Client: My target is the nitrogen regulatory IIA protein of the phosphotransferase system from Luminiphilus syltensis, possibly just one domain of it.

Target sequence: MWRVEVSSKKRIFELAAEQIAEVEPDLSDDDIYTQLLAREKLGTTGLGQGVAIPHCRVEGCAQPLGCLITLDQAIPFDAPDNVPVDLLFVLLVPLEATQEHLDILAELAGRFSDPAYCSALRNAHSSADLLDSAVHSEAA

Starting 64-residue minibinder: QYARYIFVARINGGPSIFFRLFELLEELEEAEREGGSEEERERLRRAARAVFAAALRRFARSLQ

Folding the sequences together gives this model.
Amino acid sequence: MWRVEVSSKKRIFELAAEQIAEVEPDLSDDDIYTQLLAREKLGTTGLGQGVAIPHCRVEGCAQPLGCLITLDQAIPFDAPDNVPVDLLFVLLVPLEATQEHLDILAELAGRFSDPAYCSALRNAHSSADLLDSAVHSEAA
Amino acid sequence: QYARYIFVARINGGPSIFFRLFELLEELEEAEREGGSEEERERLRRAARAVFAAALRRFARSLQ
């Protein structure tokens, strides 16, 4: 998909829900939208630096699903640094996925930050170029 | 305001990085809701952004 009009968090969640349901017909786009919105109401999923990762657990989801979205113009997302968001990754996981989170993965993973990778994604000129950038970025 | 690109994929074959990302995001939400220190919240955000970079690379490969 090349261009779709979006102007708000709700429109992005609607778009993501529709696109995911096209790939995974066993899931309800209404349910996905509802769960994403419910999660966002607990507090922004914006991480700063123009990145947001909307996410939720969804019933009927057999394995994790991802939806990568880039925007021509960043939108307000209530991110902690007040930077508008133009790179989004919507992450759905199975309802029964266990949170095995007692370790320090967050601290180890911090070493993999890569602003150049995000910049390459933002500067892509086509869907094929974006995919190539996402797969073949060296520095990551 | 337009969505420039949209890709959707099922994540097959070793999705552990995505479960780790999800757990980290839920830990961040809990810290924000329960009033964790700003230092703790920012540490979690930095970690989430870093894990996101690795997860995104894995996601892109699953589109191939």

Where does the binder sit?

Consultant: All structures and binding outcomes here come from prediction, not measurement. The binder's strand pairs with the target's strand around G66 to T70. Its first helix lies across the target's I53, H55, L91 and V93, and its second reaches L47, F112 and Y117.

Client: The first round changes the binder with N12H+R45M. What is the verdict: tighter, looser or the same?

Consultant: The same, by prediction. In the binder's loop, H12 gives up asparagine's hydrogen bond to the target's Q63. In the second helix, M45 keeps the contact with the target's P80 and adds L47. The substitutions could be individually neutral or could offset each other. The starting design remains the current lead.

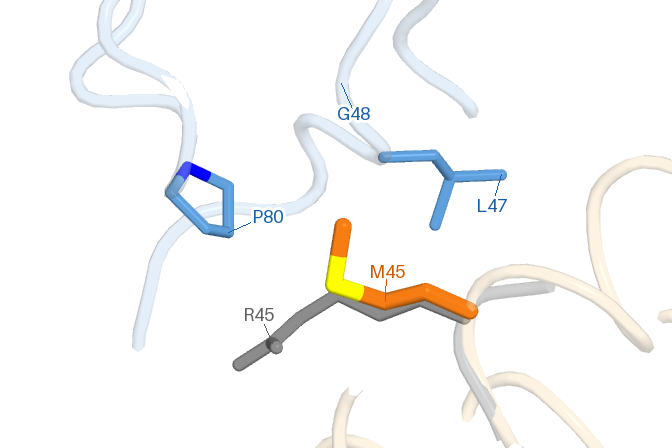
R45M near the target's L47, G48 and P80, with the old side chain gray, the new one orange and target residues blue. Dashes in these pictures mark polar contacts in a single prediction; the text counts only contacts that most of the models share.

Client: Is the R4E variant a poorer binder than the current lead?

Consultant: No, it is predicted to be equivalent. Reversing this strand residue's charge removes a salt bridge to the target's D72 and a hydrogen bond to R122, but backbone pairing with T70 survives. That pairing may matter more than the side chain. R4 stays.

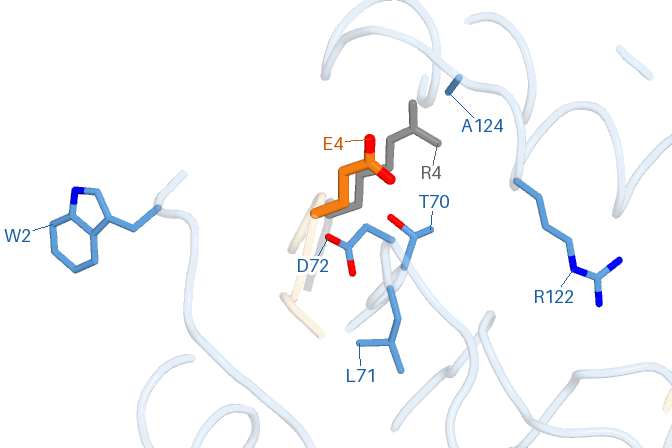
R4E with the target's T70, D72 and R122.

Client: Does L21Y enhance binding?

Consultant: No, it reduces predicted binding. In the first helix, L21 nestles against the target's I53 and L91. With tyrosine, the binder cannot be placed reliably, so new contacts are unknown. A larger ring with a polar hydroxyl probably suits this hydrophobic spot poorly. Leucine stays.

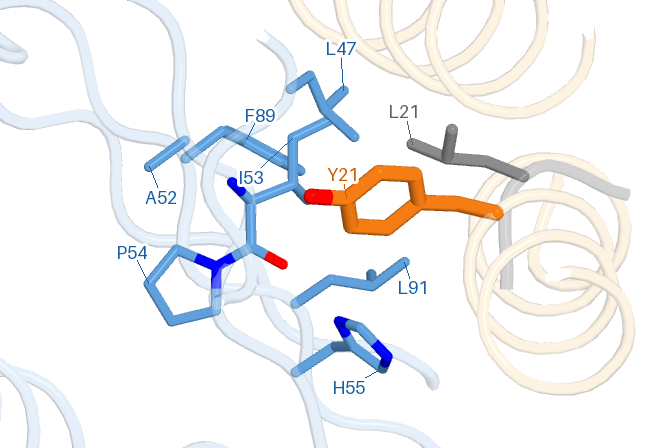
L21Y laid onto the earlier design's pose, near the target's I53, H55 and L91.

Client: What is the effect of R46S?

Consultant: Neutral, in the model. Neither arginine nor serine at this second-helix position makes lasting contact with the target, which likely explains the indifference. The current lead stands.

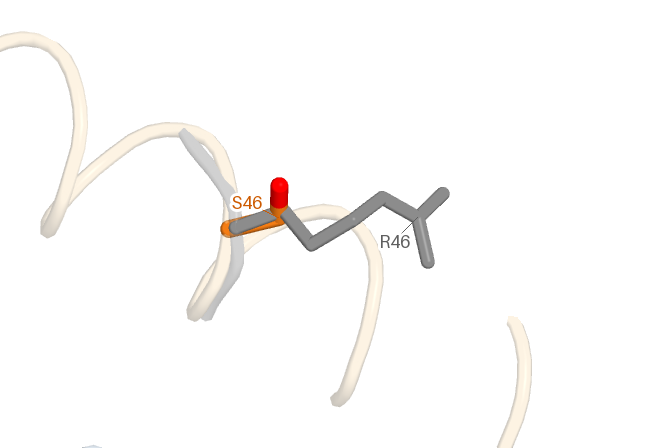
R46S, with no target residue close enough to draw.

Client: Any binding penalty from Y5M?

Consultant: None is predicted, and no bonus either. On the binder's strand, Y5 hydrogen-bonds to the target's backbone from A124 to S126 and rests against S127 and L130. Methionine loses those interactions, but touches H125 and S126 and preserves the backbone bonds to T70. The ring seems dispensable here, though Y5 is retained.

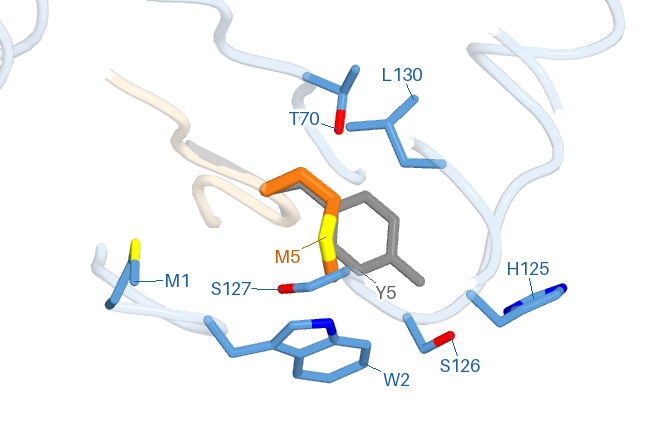
Y5M with the target's T70, H125, S126 and L130.

Client: Is the E26I variant worse at binding than the current lead?

Consultant: Yes, it is predicted to be worse. E26, in the first helix, forms a salt bridge with the target's R57. Isoleucine cannot pair with that charge, and the variant has no dependable modelled position. This salt bridge appears to matter more than the one at binder position 4, and E26 stays.

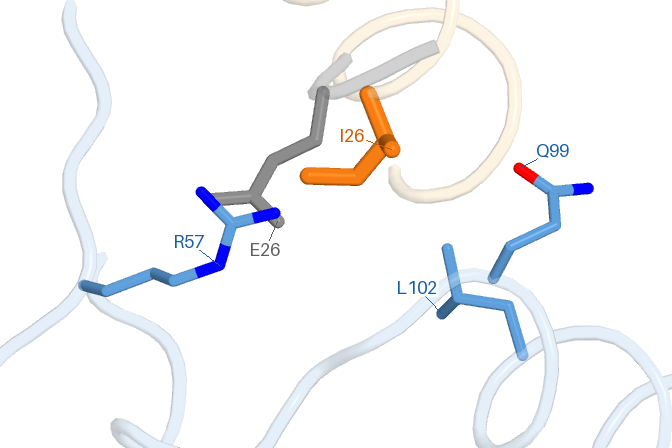
E26I with the target's R57, Q99 and L102.

Client: Tighter, looser or the same with I6V+F22Y?

Consultant: About the same, as computed. On the strand, the shorter V6 keeps the target's Q19 and I69 but loses L15. In the first helix, Y22 keeps phenylalanine's contacts with the target's H55, C56, R57, L91 and V93, adding a hydrogen bond to R57's backbone. Their separate effects are unknown, and neither is carried forward.

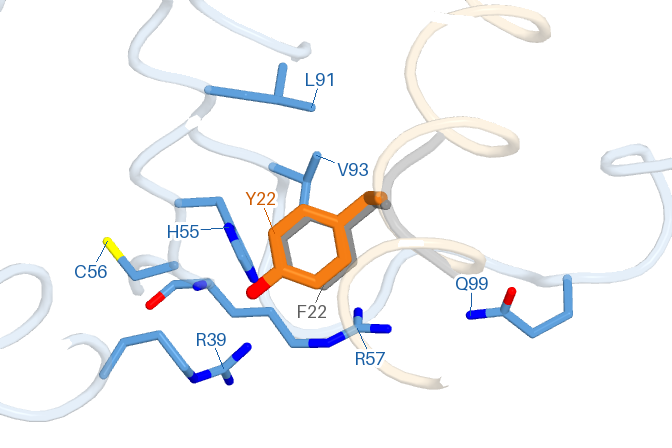
F22Y among the target's H55, C56, R57, L91 and V93.

Client: Does R49F make a poorer binder?

Consultant: No, a far better one, by prediction. In the second helix, R49 touches the target's L47 and Q49 and hydrogen-bonds to L47's backbone. Phenylalanine gives up that bond, keeps both neighbours and reaches V51 and C118. This largely hydrophobic patch plausibly prefers a ring to a charge. The binder's R57 also gains a hydrogen bond to the target's V135 backbone. This variant becomes the current lead.

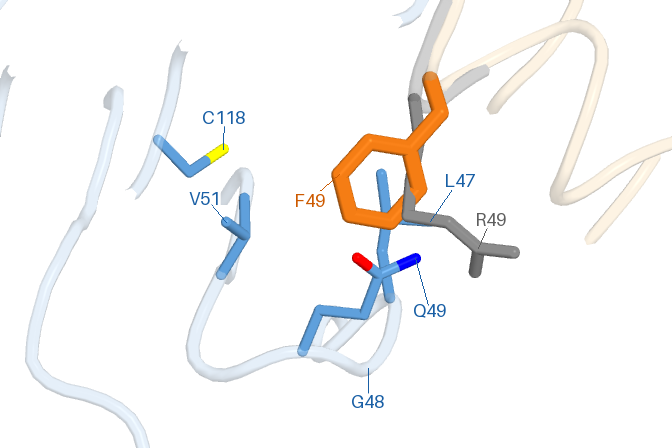
R49F with the target's L47, Q49, V51 and C118.

Client: On that background, does Y5I enhance binding?

Consultant: No, it sharply reduces predicted binding. Isoleucine still touches the target's S126, S127 and L130, but the hydrogen bonds to H125 and S126 vanish, as do the backbone bonds to T70. The binder's I6 also loses the target's I69. Methionine kept the T70 bonds on the earlier design, so disturbed strand pairing is the likelier cause than the missing ring. Y5 stays.

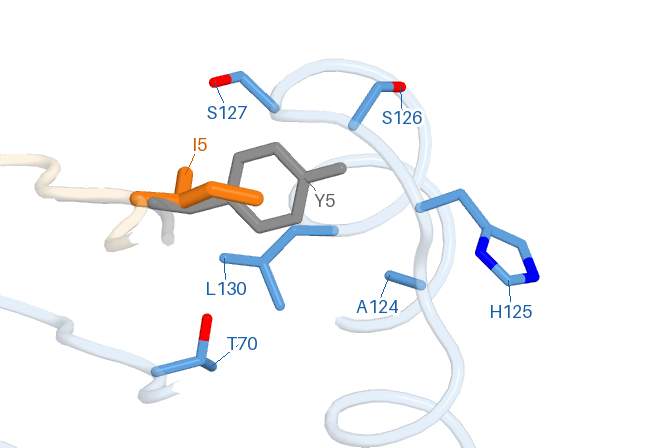
Y5I with the target's T70, S126, S127 and L130.

Client: What is the effect of S16E?

Consultant: Positive, according to the prediction. In the first helix, S16 rests against the target's L102, whereas glutamate only grazes L102 and L105. The binder's F18 picks up the target's P64. These contacts do not clearly explain the gain, although glutamate near a helix's start can stabilize it. S16E joins the current lead.

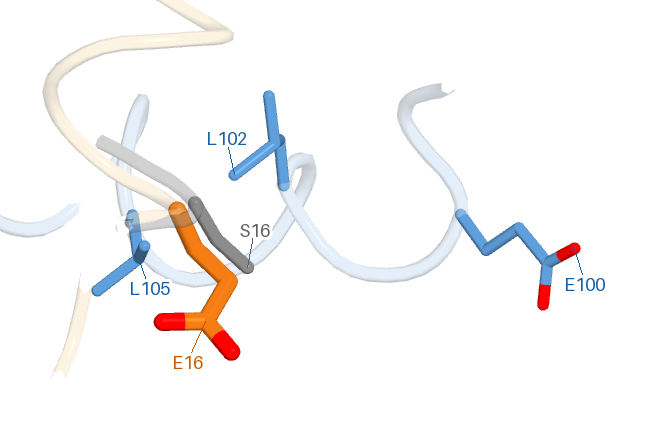
S16E near the target's E100, L102 and L105.

Client: Is there a binding penalty from F22D?

Consultant: Yes, a large predicted penalty. The F22 ring lies against the target's H55, C56, R57, L91 and V93, and with aspartate no trustworthy placement emerges. A small, charged group probably cannot cover that surface, even with the target's R57 nearby. Tyrosine's earlier tolerance, alongside I6V, also fits a preference for a ring. F22 stays.

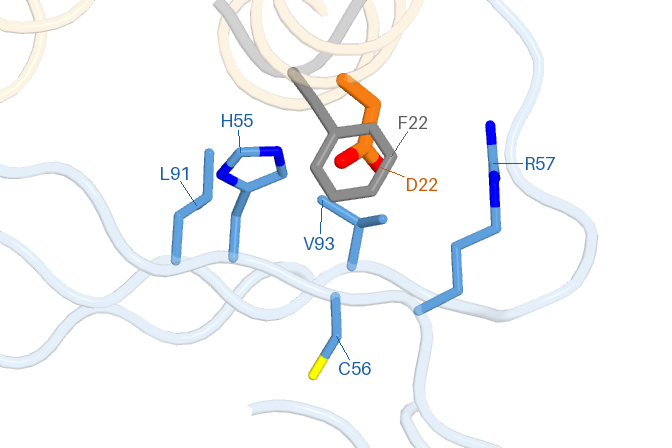
F22D laid onto the earlier design's pose, near the target's H55, R57, L91 and V93.

Client: Is P15V worse at binding than the current lead?

Consultant: Yes, worse in the model. At the start of the first helix, proline and valine both touch the target's P64. The binder's F18 loses P64, while its I11 gains the target's L65. These small shifts offer no clear explanation. The substitution is dropped.

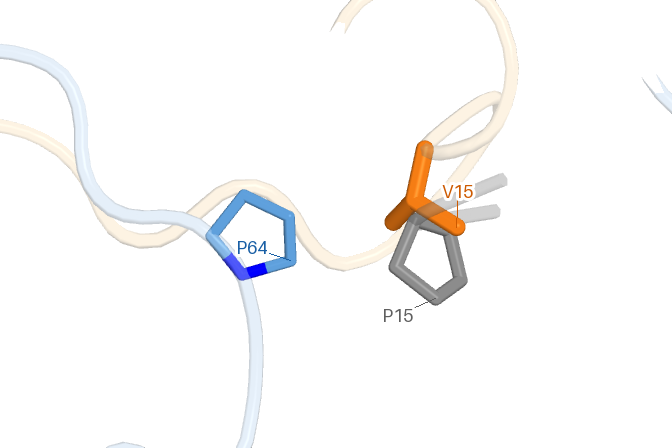
P15V beside the target's P64.

Client: What is the verdict on P15K+A53V: tighter, looser or the same?

Consultant: Tighter, by prediction. K15 still touches the target's P64. In the second helix, V53 keeps alanine's contact with the target's Y117 and adds F112, plausibly filling more space beside those rings. Neither substitution appears alone, so neither can take the credit. The binder's F18 loses P64 here too, so that loss need not be harmful. Both substitutions enter the current lead.

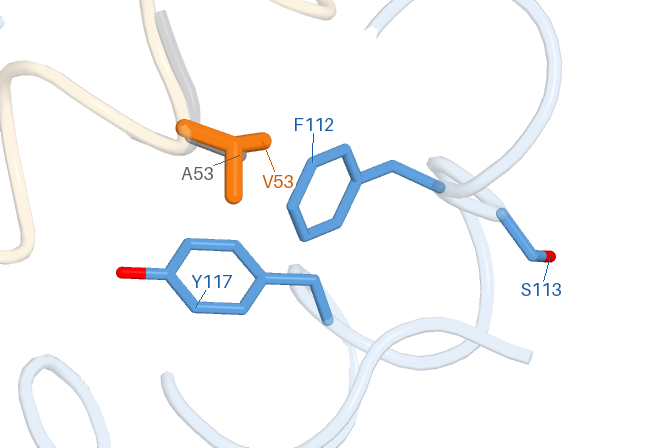
A53V with the target's F112, S113 and Y117.

Client: Does N12H on its own make a poorer binder?

Consultant: No, an equivalent one, as modelled. In the current lead, the loop residue N12 only brushes the target's Q63, and histidine does likewise, so there seems little to lose. N12 stays.

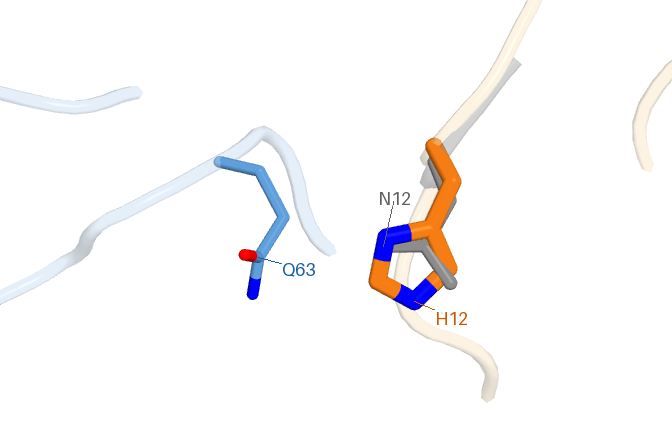
N12H beside the target's Q63.

Client: Does R20A enhance binding?

Consultant: No, predicted binding is essentially unaltered. In the first helix, R20 leans on the target's L102 and L105, while alanine only skims those and Q99. The long side chain apparently contributes little overall. The current lead is unchanged.

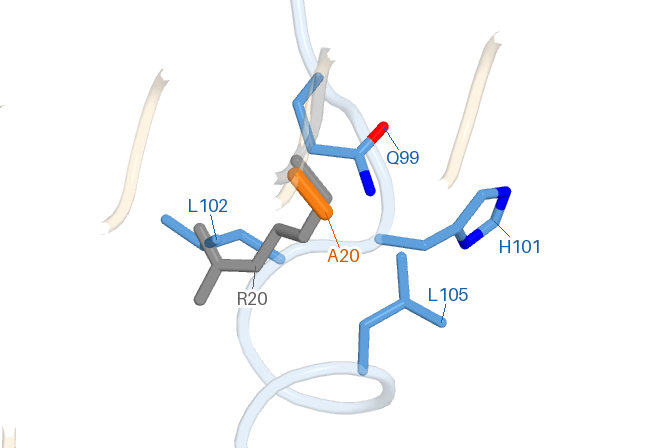
R20A near the target's Q99, L102 and L105.

Client: And the effect of R10Y?

Consultant: Neutral, as computed. At the strand's end, R10 forms a salt bridge with the target's E24 and a hydrogen bond to V23's backbone. Tyrosine replaces these with a hydrogen bond to E24 and keeps contact with V23, Q63 and L65. It seems an even exchange, and R10 stays.

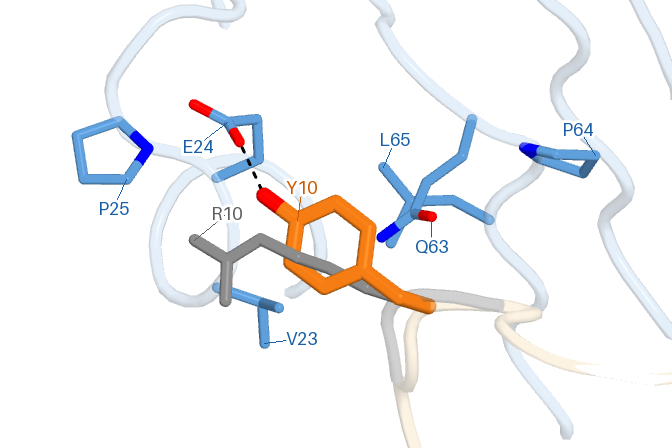
R10Y with the target's V23, E24, Q63 and L65.

Client: Which design comes out best overall?

Consultant: The one carrying P15K+S16E+R49F+A53V. It is predicted to bind far better than the starting design, with a confidently modelled interface.

Final sequence: QYARYIFVARINGGKEIFFRLFELLEELEEAEREGGSEEERERLRRAAFAVFVAALRRFARSLQ

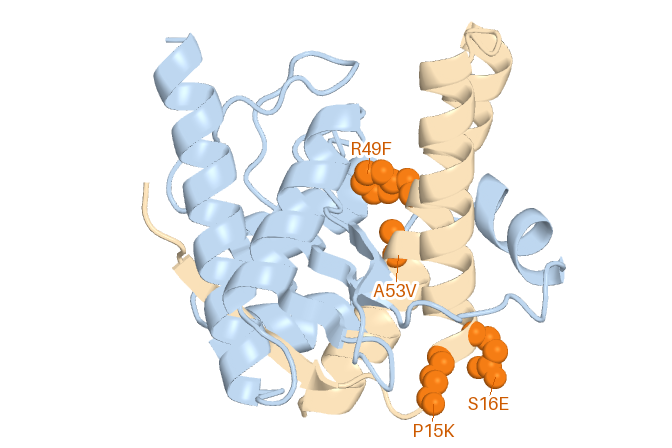
The whole final complex, with the target pale blue, the binder pale orange and side chains that differ from the start as orange spheres.

Client: So what does this target want from a binder?

Consultant: The predictions favor a strand that stays paired with the target's G66 to T70. At binder position 5, tyrosine or methionine preserves that pairing, while isoleucine disrupts it.

In the first helix, they favor leucine at 21 against the target's I53 and L91, an aromatic ring at 22 over H55 and V93, and glutamate at 26 facing R57. Glutamate at 16 also helps, for less clear reasons. In the second helix, they strongly favor phenylalanine at 49 against the target's L47, V51 and C118. Valine at 53, beside the target's F112 and Y117, is supported only together with lysine at 15.

Binder positions 4, 10, 12, 20 and 46 tolerate the replacements tried. Besides isoleucine at 5, the predictions argue against valine at 15, tyrosine at 21, aspartate at 22 and isoleucine at 26.